# An antibody Fv against an NtrC family response regulator

The Fv covered a mostly helical surface on its target, a DNA-binding NtrC family response regulator from Microcella. One helix offered hydrophobic side chains and an arginine, while a neighbouring loop led into the acidic start of another helix. All structures and shifts in binding described here were computed, not measured.

Target sequence: MTAPEGSLATVLIADDDALVRGVLRMALSRAGYDVVEAADAPTAIAAAAEHSPRVVVLDINMPGGTLPETLRALRAQHPAIAVLVLSGESNAPRNLEGPLADFARKPIELDDLLDRVQRLVDPVTDPQ

Starting Fv: VH: QVQLVQSGAEVKKPGASVKVSCKASGYTFTDYYMHWVRQAPGQGLEWVGWIKPEDGKTFYAQKFRGRVTMTRDTSISTAYMELSRLRSDDTAVYYCARFDFLLGTEDKDYWGRGTLVTVSS VL: QAVLTQPPSVSGAPGQRVTISCTGSSSNDDDLVLVHWYQQLPGTAPKLLIYGNTNRPSGVPDRFSGSKSGTSASLAITGLQAEDEADYYCQSYDLDLGAYVFGGGTQLTVL

Backbone model:
Amino acid sequence: MTAPEGSLATVLIADDDALVRGVLRMALSRAGYDVVEAADAPTAIAAAAEHSPRVVVLDINMPGGTLPETLRALRAQHPAIAVLVLSGESNAPRNLEGPLADFARKPIELDDLLDRVQRLVDPVTDPQ
Amino acid sequence: QVQLVQSGAEVKKPGASVKVSCKASGYTFTDYYMHWVRQAPGQGLEWVGWIKPEDGKTFYAQKFRGRVTMTRDTSISTAYMELSRLRSDDTAVYYCARFDFLLGTEDKDYWGRGTLVTVSS
Amino acid sequence: QAVLTQPPSVSGAPGQRVTISCTGSSSNDDDLVLVHWYQQLPGTAPKLLIYGNTNRPSGVPDRFSGSKSGTSASLAITGLQAEDEADYYCQSYDLDLGAYVFGGGTQLTVL
Repeated sequence: MTAPEGSLATVLIADDDALVRGVLRMALSRAGYDVVEAADAPTAIAAAAEHSPRVVVLDINMPGGTLPETLRALRAQHPAIAVLVLSGESNAPRNLEGPLADFARKPIELDDLLDRVQRLVDPVTDPQ
Repeated sequence: QVQLVQSGAEVKKPGASVKVSCKASGYTFTDYYMHWVRQAPGQGLEWVGWIKPEDGKTFYAQKFRGRVTMTRDTSISTAYMELSRLRSDDTAVYYCARFDFLLGTEDKDYWGRGTLVTVSS
Repeated sequence: QAVLTQPPSVSGAPGQRVTISCTGSSSNDDDLVLVHWYQQLPGTAPKLLIYGNTNRPSGVPDRFSGSKSGTSASLAITGLQAEDEADYYCQSYDLDLGAYVFGGGTQLTVL
């Protein structure tokens, strides 16, 4: 399923911090994305099934599941779903390789976050 | 303890450039953005821009684009702000600051003591 | 750049309550993203007083409180004390410009 008409794509925000979700929602909506939110891993997996987001912005420490379990569940539904993982840790977790995954350490400025989301929405920008 | 130590006051003539330094200690310099904020005498605070020390990415307030350059030297944990083509209304105290209010995990900010830049003929 | 409007000054007697408003203005009348408040004593750097609309950093007394509704935010100070005499700035973020914006500042005088 593709983004609703009139938007760049659907982005799912999966983070248990309501202030973070609010900031991300406002920034991504202003940038032209349709935004869906989840506060825990089971809700994120259910929202992904319902809304078919192109990108999930995923907090590494979200309750209700481990990162590997959550990634596996998301990609079982949508193998091409892209994930931007946000973490307070300096090192990227394992299994975040390839054009459908990215990692950013918190704190992150919104300009940098938006750049990363855009690259995940359009992972092939190199003209042949 | 986190500290931001800035270079000393400067007096410049219109048309010159100034480069202010901010040496960070007490934390991992490359883990946090560095912001620059200025304050003209008797006036309010004005955000100038930020630099990401990890990779040198910068973002400047529109008013300063074309005149400001922010750089860093990660080997000495130091950020720099250079402002060119100075005018008398660039006279201000220039602060470096570490804060991240949008997507950060901290409830504290850290500011340098400021560097007075005076632009007069 | 978006504008955050604050009253230039407010005053109150010791023990009284004062409020300082911060109102965002842009062509789109957009809600404020997040609002922070800073206190600046004469000759010093600003100091974070309220972050994320309502939260107090460690060491800030509970007589300081913040609120936000739509395009407006407010800082309330109860039990006003002489040491509260300072300049106060709100700060938010302009989503269109990607820029942090400070209000013009409010000078609080304790009578």

Binder residues carry HC (heavy chain) or LC (light chain), and unprefixed residues belong to the target. Numbering is sequential along each chain.

## HC G104F/LC G52L

The first candidate, HC G104F/LC G52L, was predicted to destabilize the complex severely. The HC and LC glycines had grazed P107 and L19, respectively, and the variant could not be placed reliably. Either site may have lacked room for a large side chain.

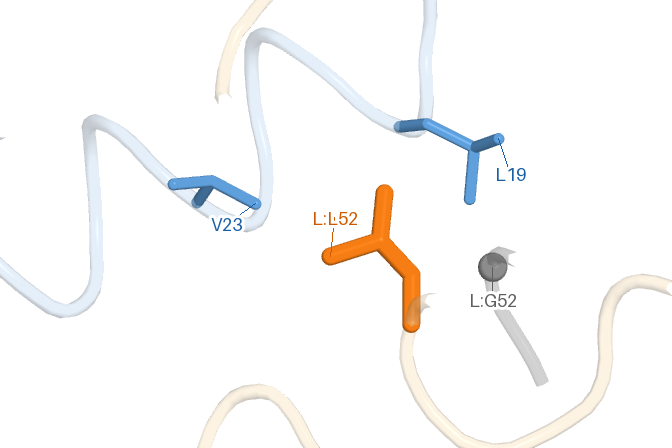
LC G52L near L19 and V23, with the old side chain gray, the new one orange and target residues blue. The close-ups each come from a single predicted structure, whose polar contacts are dashed; some don't hold up in repeat predictions, and the text doesn't count them.

## HC L102K/LC L95Q

With HC L102K/LC L95Q, predicted binding was much weaker. HC L102 had lightly touched V23, E109 and L110, while LC L95 had rested against M26, A27 and R30. No dependable pose emerged, perhaps because polar groups suited these largely hydrophobic surroundings poorly.

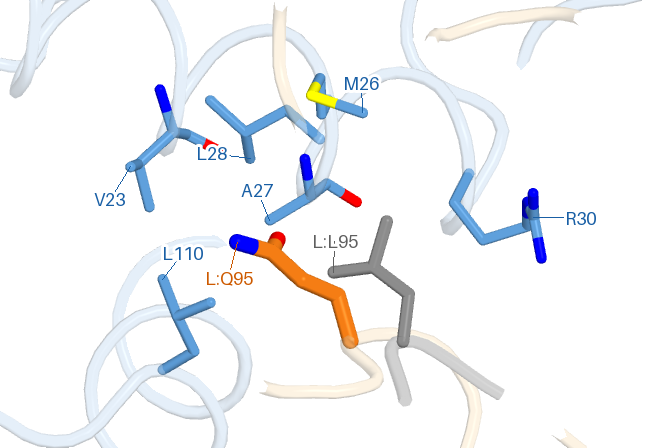
LC L95Q laid onto the earlier pose, with target V23, M26, A27, L28, R30 and L110.

## LC G98R

LC G98R was predicted to improve binding and became the current lead. The glycine had made no lasting contact, whereas arginine reached from CDR-L3 to form a salt bridge with D111 and lie against L114. Its charged tip and aliphatic stem plausibly suited this junction of acidic and hydrophobic surface.

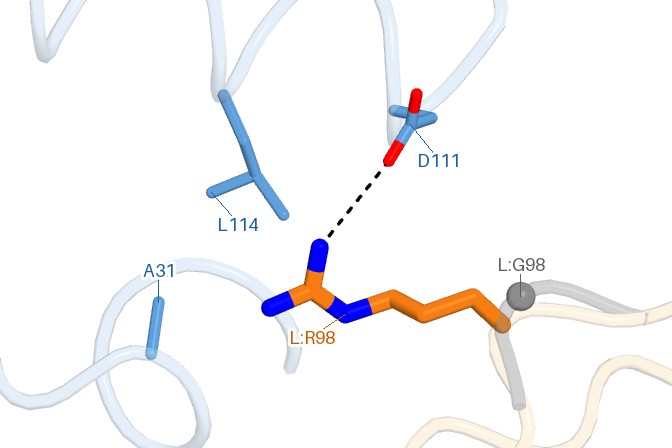
LC G98R with target A31, D111 and L114.

## HC Y33F/HC D100P

HC Y33F/HC D100P was expected to reduce affinity. Phenylalanine kept the packing against I108 and E109 but lost the tyrosine's hydrogen bonds to D112 and the E109 backbone. Proline gave up the aspartate's contact with P107, which HC F101 picked up. Either change could have been responsible.

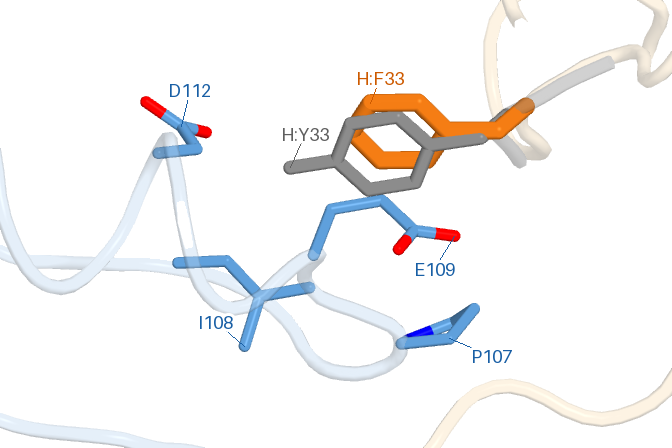
HC Y33F with target P107, I108, E109 and D112.

## HC Y33S/LC D96E

Combining HC Y33S/LC D96E was predicted to impair binding greatly, and left no trustworthy pose. Serine was probably too short to replace the tyrosine's packing and hydrogen bonds. Glutamate retained the charge with which LC D96 had engaged R30, though its extra length may also have mattered.

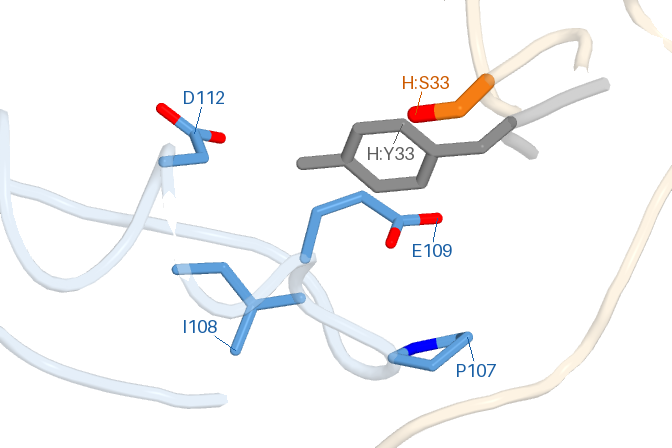
HC Y33S with target P107, I108, E109 and D112.

## HC Y33W/HC F101N

Predicted binding was far weaker for HC Y33W/HC F101N, whose position on the target was uncertain. Tryptophan may have crowded the tyrosine's site while lacking its hydroxyl, and asparagine removed a ring that had leaned on L110.

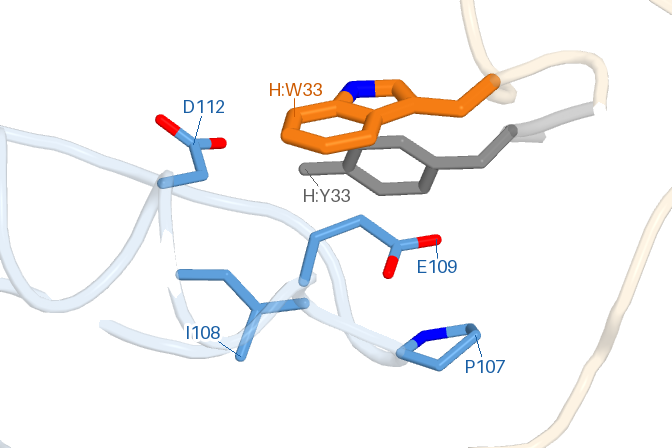
HC Y33W with target P107, I108, E109 and D112.

## LC N55K/LC Y100R

LC N55K/LC Y100R was predicted to stabilize the complex, and both changes joined LC G98R in the current lead. Arginine replaced the tyrosine's hydrogen bond and packing at E109 with a salt bridge. Lysine only brushed D17 and L19, much as asparagine had brushed L19.

Elsewhere, HC D31 gained hydrogen bonds to S90 and R105, and HC Y33 settled against D112, while HC D100 released P107 and HC L102 released V23. The new charge pair seemed the likelier cause, but neither change was tried alone.

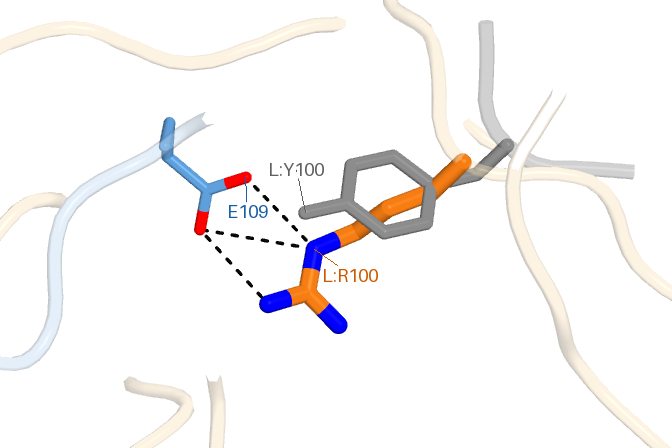
LC Y100R with target E109.

## HC K57R/HC T105W

HC K57R/HC T105W left predicted binding about the same and was not kept. Lysine had formed salt bridges with D111, D112 and D115. Arginine held only D112 and approached the like-charged R116, apparently at little cost. Neither residue at HC 105 engaged the target steadily.

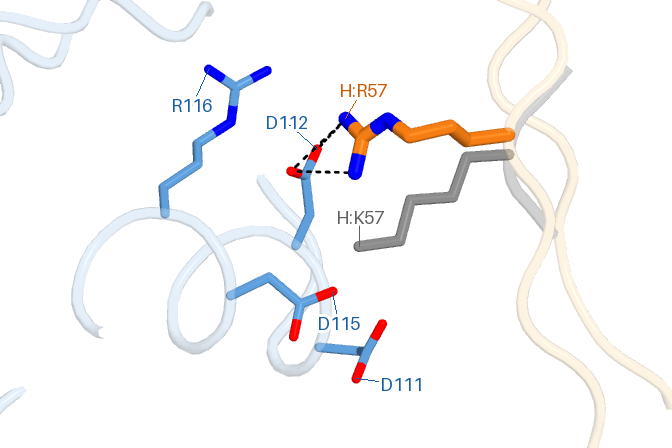
HC K57R with target D111, D112, D115 and R116.

## HC K57N/LC Y93M

The candidate HC K57N/LC Y93M was predicted to impair binding. Asparagine lost the lysine's salt bridges, whereas methionine still met L110 as tyrosine had. Since arginine had been tolerated at HC 57, losing the positive charge was a reasonable explanation, although the LC change could have contributed.

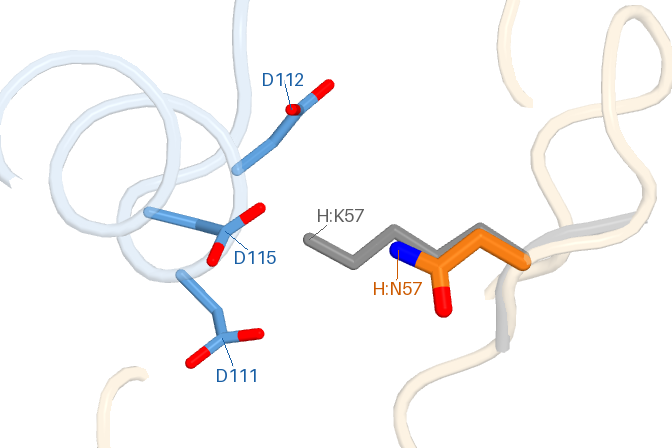
HC K57N with target D111, D112 and D115.

## LC T54N

LC T54N was expected to leave affinity essentially unchanged, and the current lead stood. Neither threonine nor asparagine at this CDR-L2 position made persistent contact with the target.

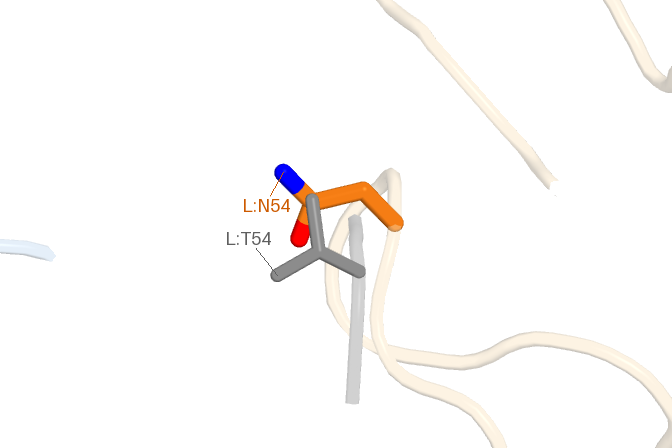
LC T54N, with no target residue close enough to draw.

## HC Y33K/LC V33F

HC Y33K/LC V33F was predicted to destabilize the complex strongly. Lysine traded the tyrosine's packing and hydrogen bonds for salt bridges with D111 and D112. Phenylalanine lost the valine's hold on V23 and merely skimmed M26. Among other shifts, HC D31 lost its hydrogen bonds to S90 and R105, suggesting a wider disturbance.

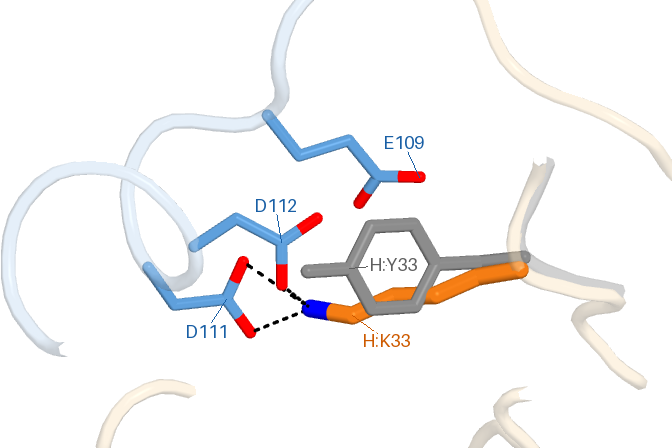
HC Y33K with target E109, D111 and D112, the old binder laid onto the new pose.

## HC F59N

Predicted binding hardly moved with HC F59N, which was not carried forward. Asparagine stayed against D111 and added a hydrogen bond to it, as did HC W50, but HC K57 and LC R98 lost their salt bridges to that aspartate. The gains and losses may have cancelled.

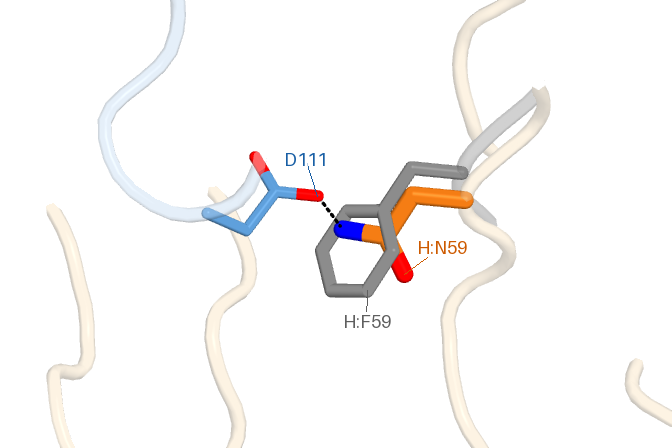
HC F59N with target D111.

## HC Y33K

On its own, HC Y33K was expected to reduce affinity sharply. Lysine touched E109 and paired with D112, but the I108 packing and the hydrogen bond to the E109 backbone disappeared. HC K52 also lost its salt bridge with D112. Even beside acidic residues, a positive charge apparently could not replace the tyrosine's fit.

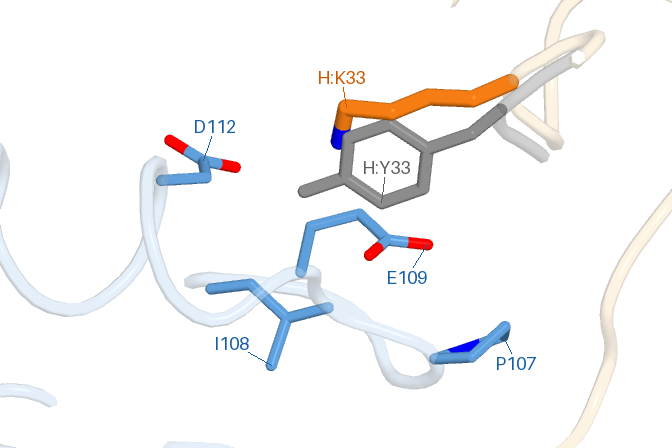
HC Y33K with target P107, I108, E109 and D112.

## HC D100P

HC D100P alone gave weaker predicted binding. The aspartate had only grazed P107 in the current lead, and proline made no steady contact, so direct contacts explained little. Proline may have constrained CDR-H3 unfavorably, and HC K57 also lost its salt bridge with D111.

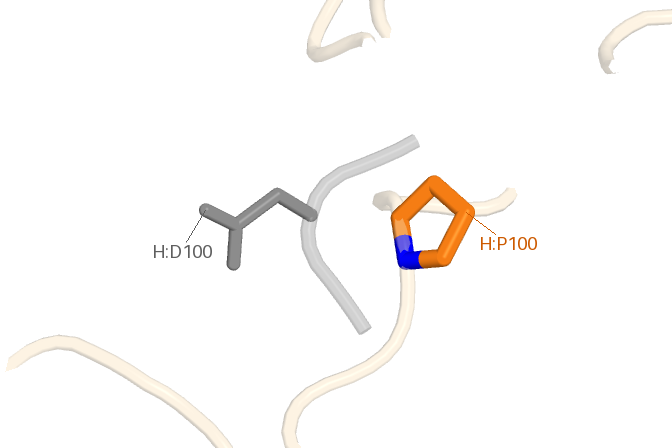
HC D100P, the old binder laid onto the new pose, with no target residue near enough to draw.

## HC Y33F/LC R100Y

HC Y33F/LC R100Y was predicted to impair binding severely. Phenylalanine preserved the packing but not the hydrogen bonds to D112 and the E109 backbone. The restored LC tyrosine met E109 through a hydrogen bond and packing instead of a salt bridge. Loosening both chains' grip on E109 could explain the size of the loss.

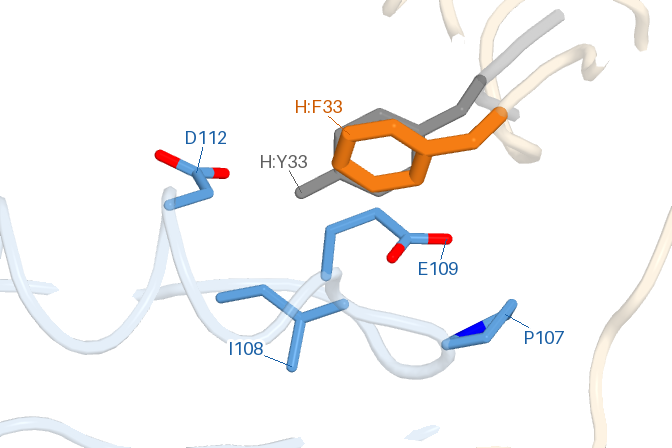
HC Y33F with target P107, I108, E109 and D112.

## LC L34M

LC L34M made no appreciable difference to predicted binding and was set aside. Methionine kept the leucine's contact with V23 and also reached L19, suggesting that either hydrophobic side chain served this patch adequately.

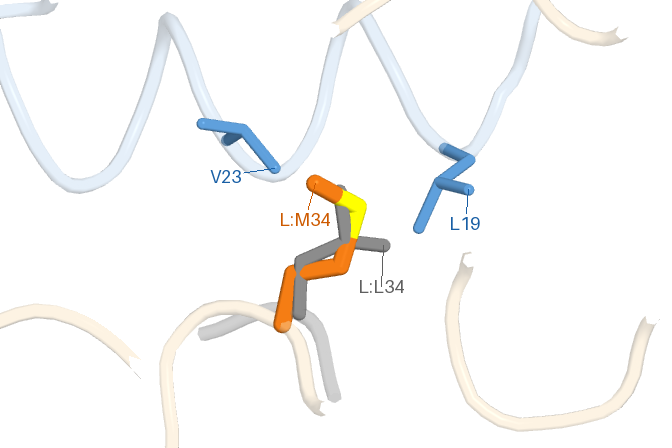
LC L34M with target L19 and V23.

## LC L95Q

By itself, LC L95Q was predicted to destabilize the complex greatly. Leucine had nestled against M26, A27 and R30, and the glutamine variant had no reliable placement. Burying an amide there was probably costly, and this change may have sufficed to explain the earlier result with HC L102K.

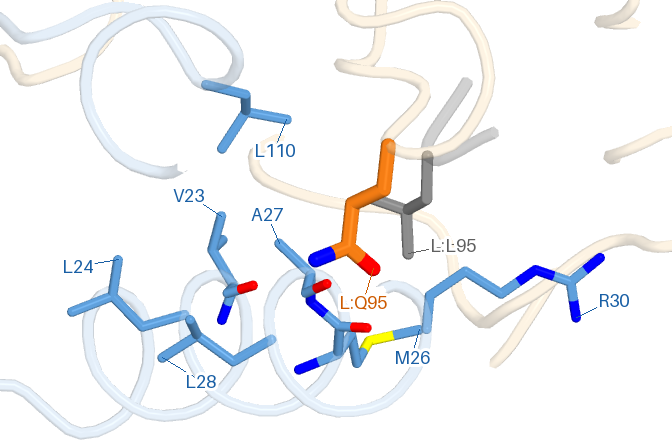
LC L95Q laid onto the earlier pose, with target V23, L24, M26, A27, L28, R30 and L110.

## LC N55K/LC G98R/LC Y100R

The best design overall carried LC N55K/LC G98R/LC Y100R, and its predicted binding was much stronger than that of the starting Fv. In its confidently modelled interface, LC R98 paired with D115 as well as D111.

Final Fv: VH: QVQLVQSGAEVKKPGASVKVSCKASGYTFTDYYMHWVRQAPGQGLEWVGWIKPEDGKTFYAQKFRGRVTMTRDTSISTAYMELSRLRSDDTAVYYCARFDFLLGTEDKDYWGRGTLVTVSS VL: QAVLTQPPSVSGAPGQRVTISCTGSSSNDDDLVLVHWYQQLPGTAPKLLIYGNTKRPSGVPDRFSGSKSGTSASLAITGLQAEDEADYYCQSYDLDLRARVFGGGTQLTVL

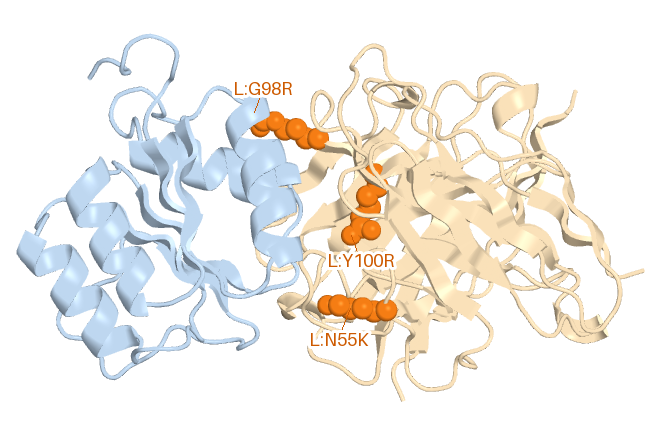
The final complex, target pale blue and binder pale orange, with side chains that differ from the start as orange spheres.

## What this target wants from a binder

Along the acidic stretch, the predictions favored long, positive side chains: arginine at LC 98 facing D111 and D115 and, on the evidence of paired changes, arginine at LC 100 facing E109 and lysine or arginine at HC 57. At HC 33 they favored tyrosine, with its ring against I108 and E109 and its hydrogen bonds to D112 and the E109 backbone. Every candidate that replaced it fared worse, although only lysine was tried alone.

On the other helix, they favored leucine at LC 95 against M26, A27 and R30, and accepted leucine or methionine at LC 34 beside V23. They argued against glutamine at LC 95, proline at HC 100, and bulky replacements for the HC 104 and LC 52 glycines together. Added charge appeared to help where it reached an acidic partner while leaving the HC Y33 and LC L95 contacts intact.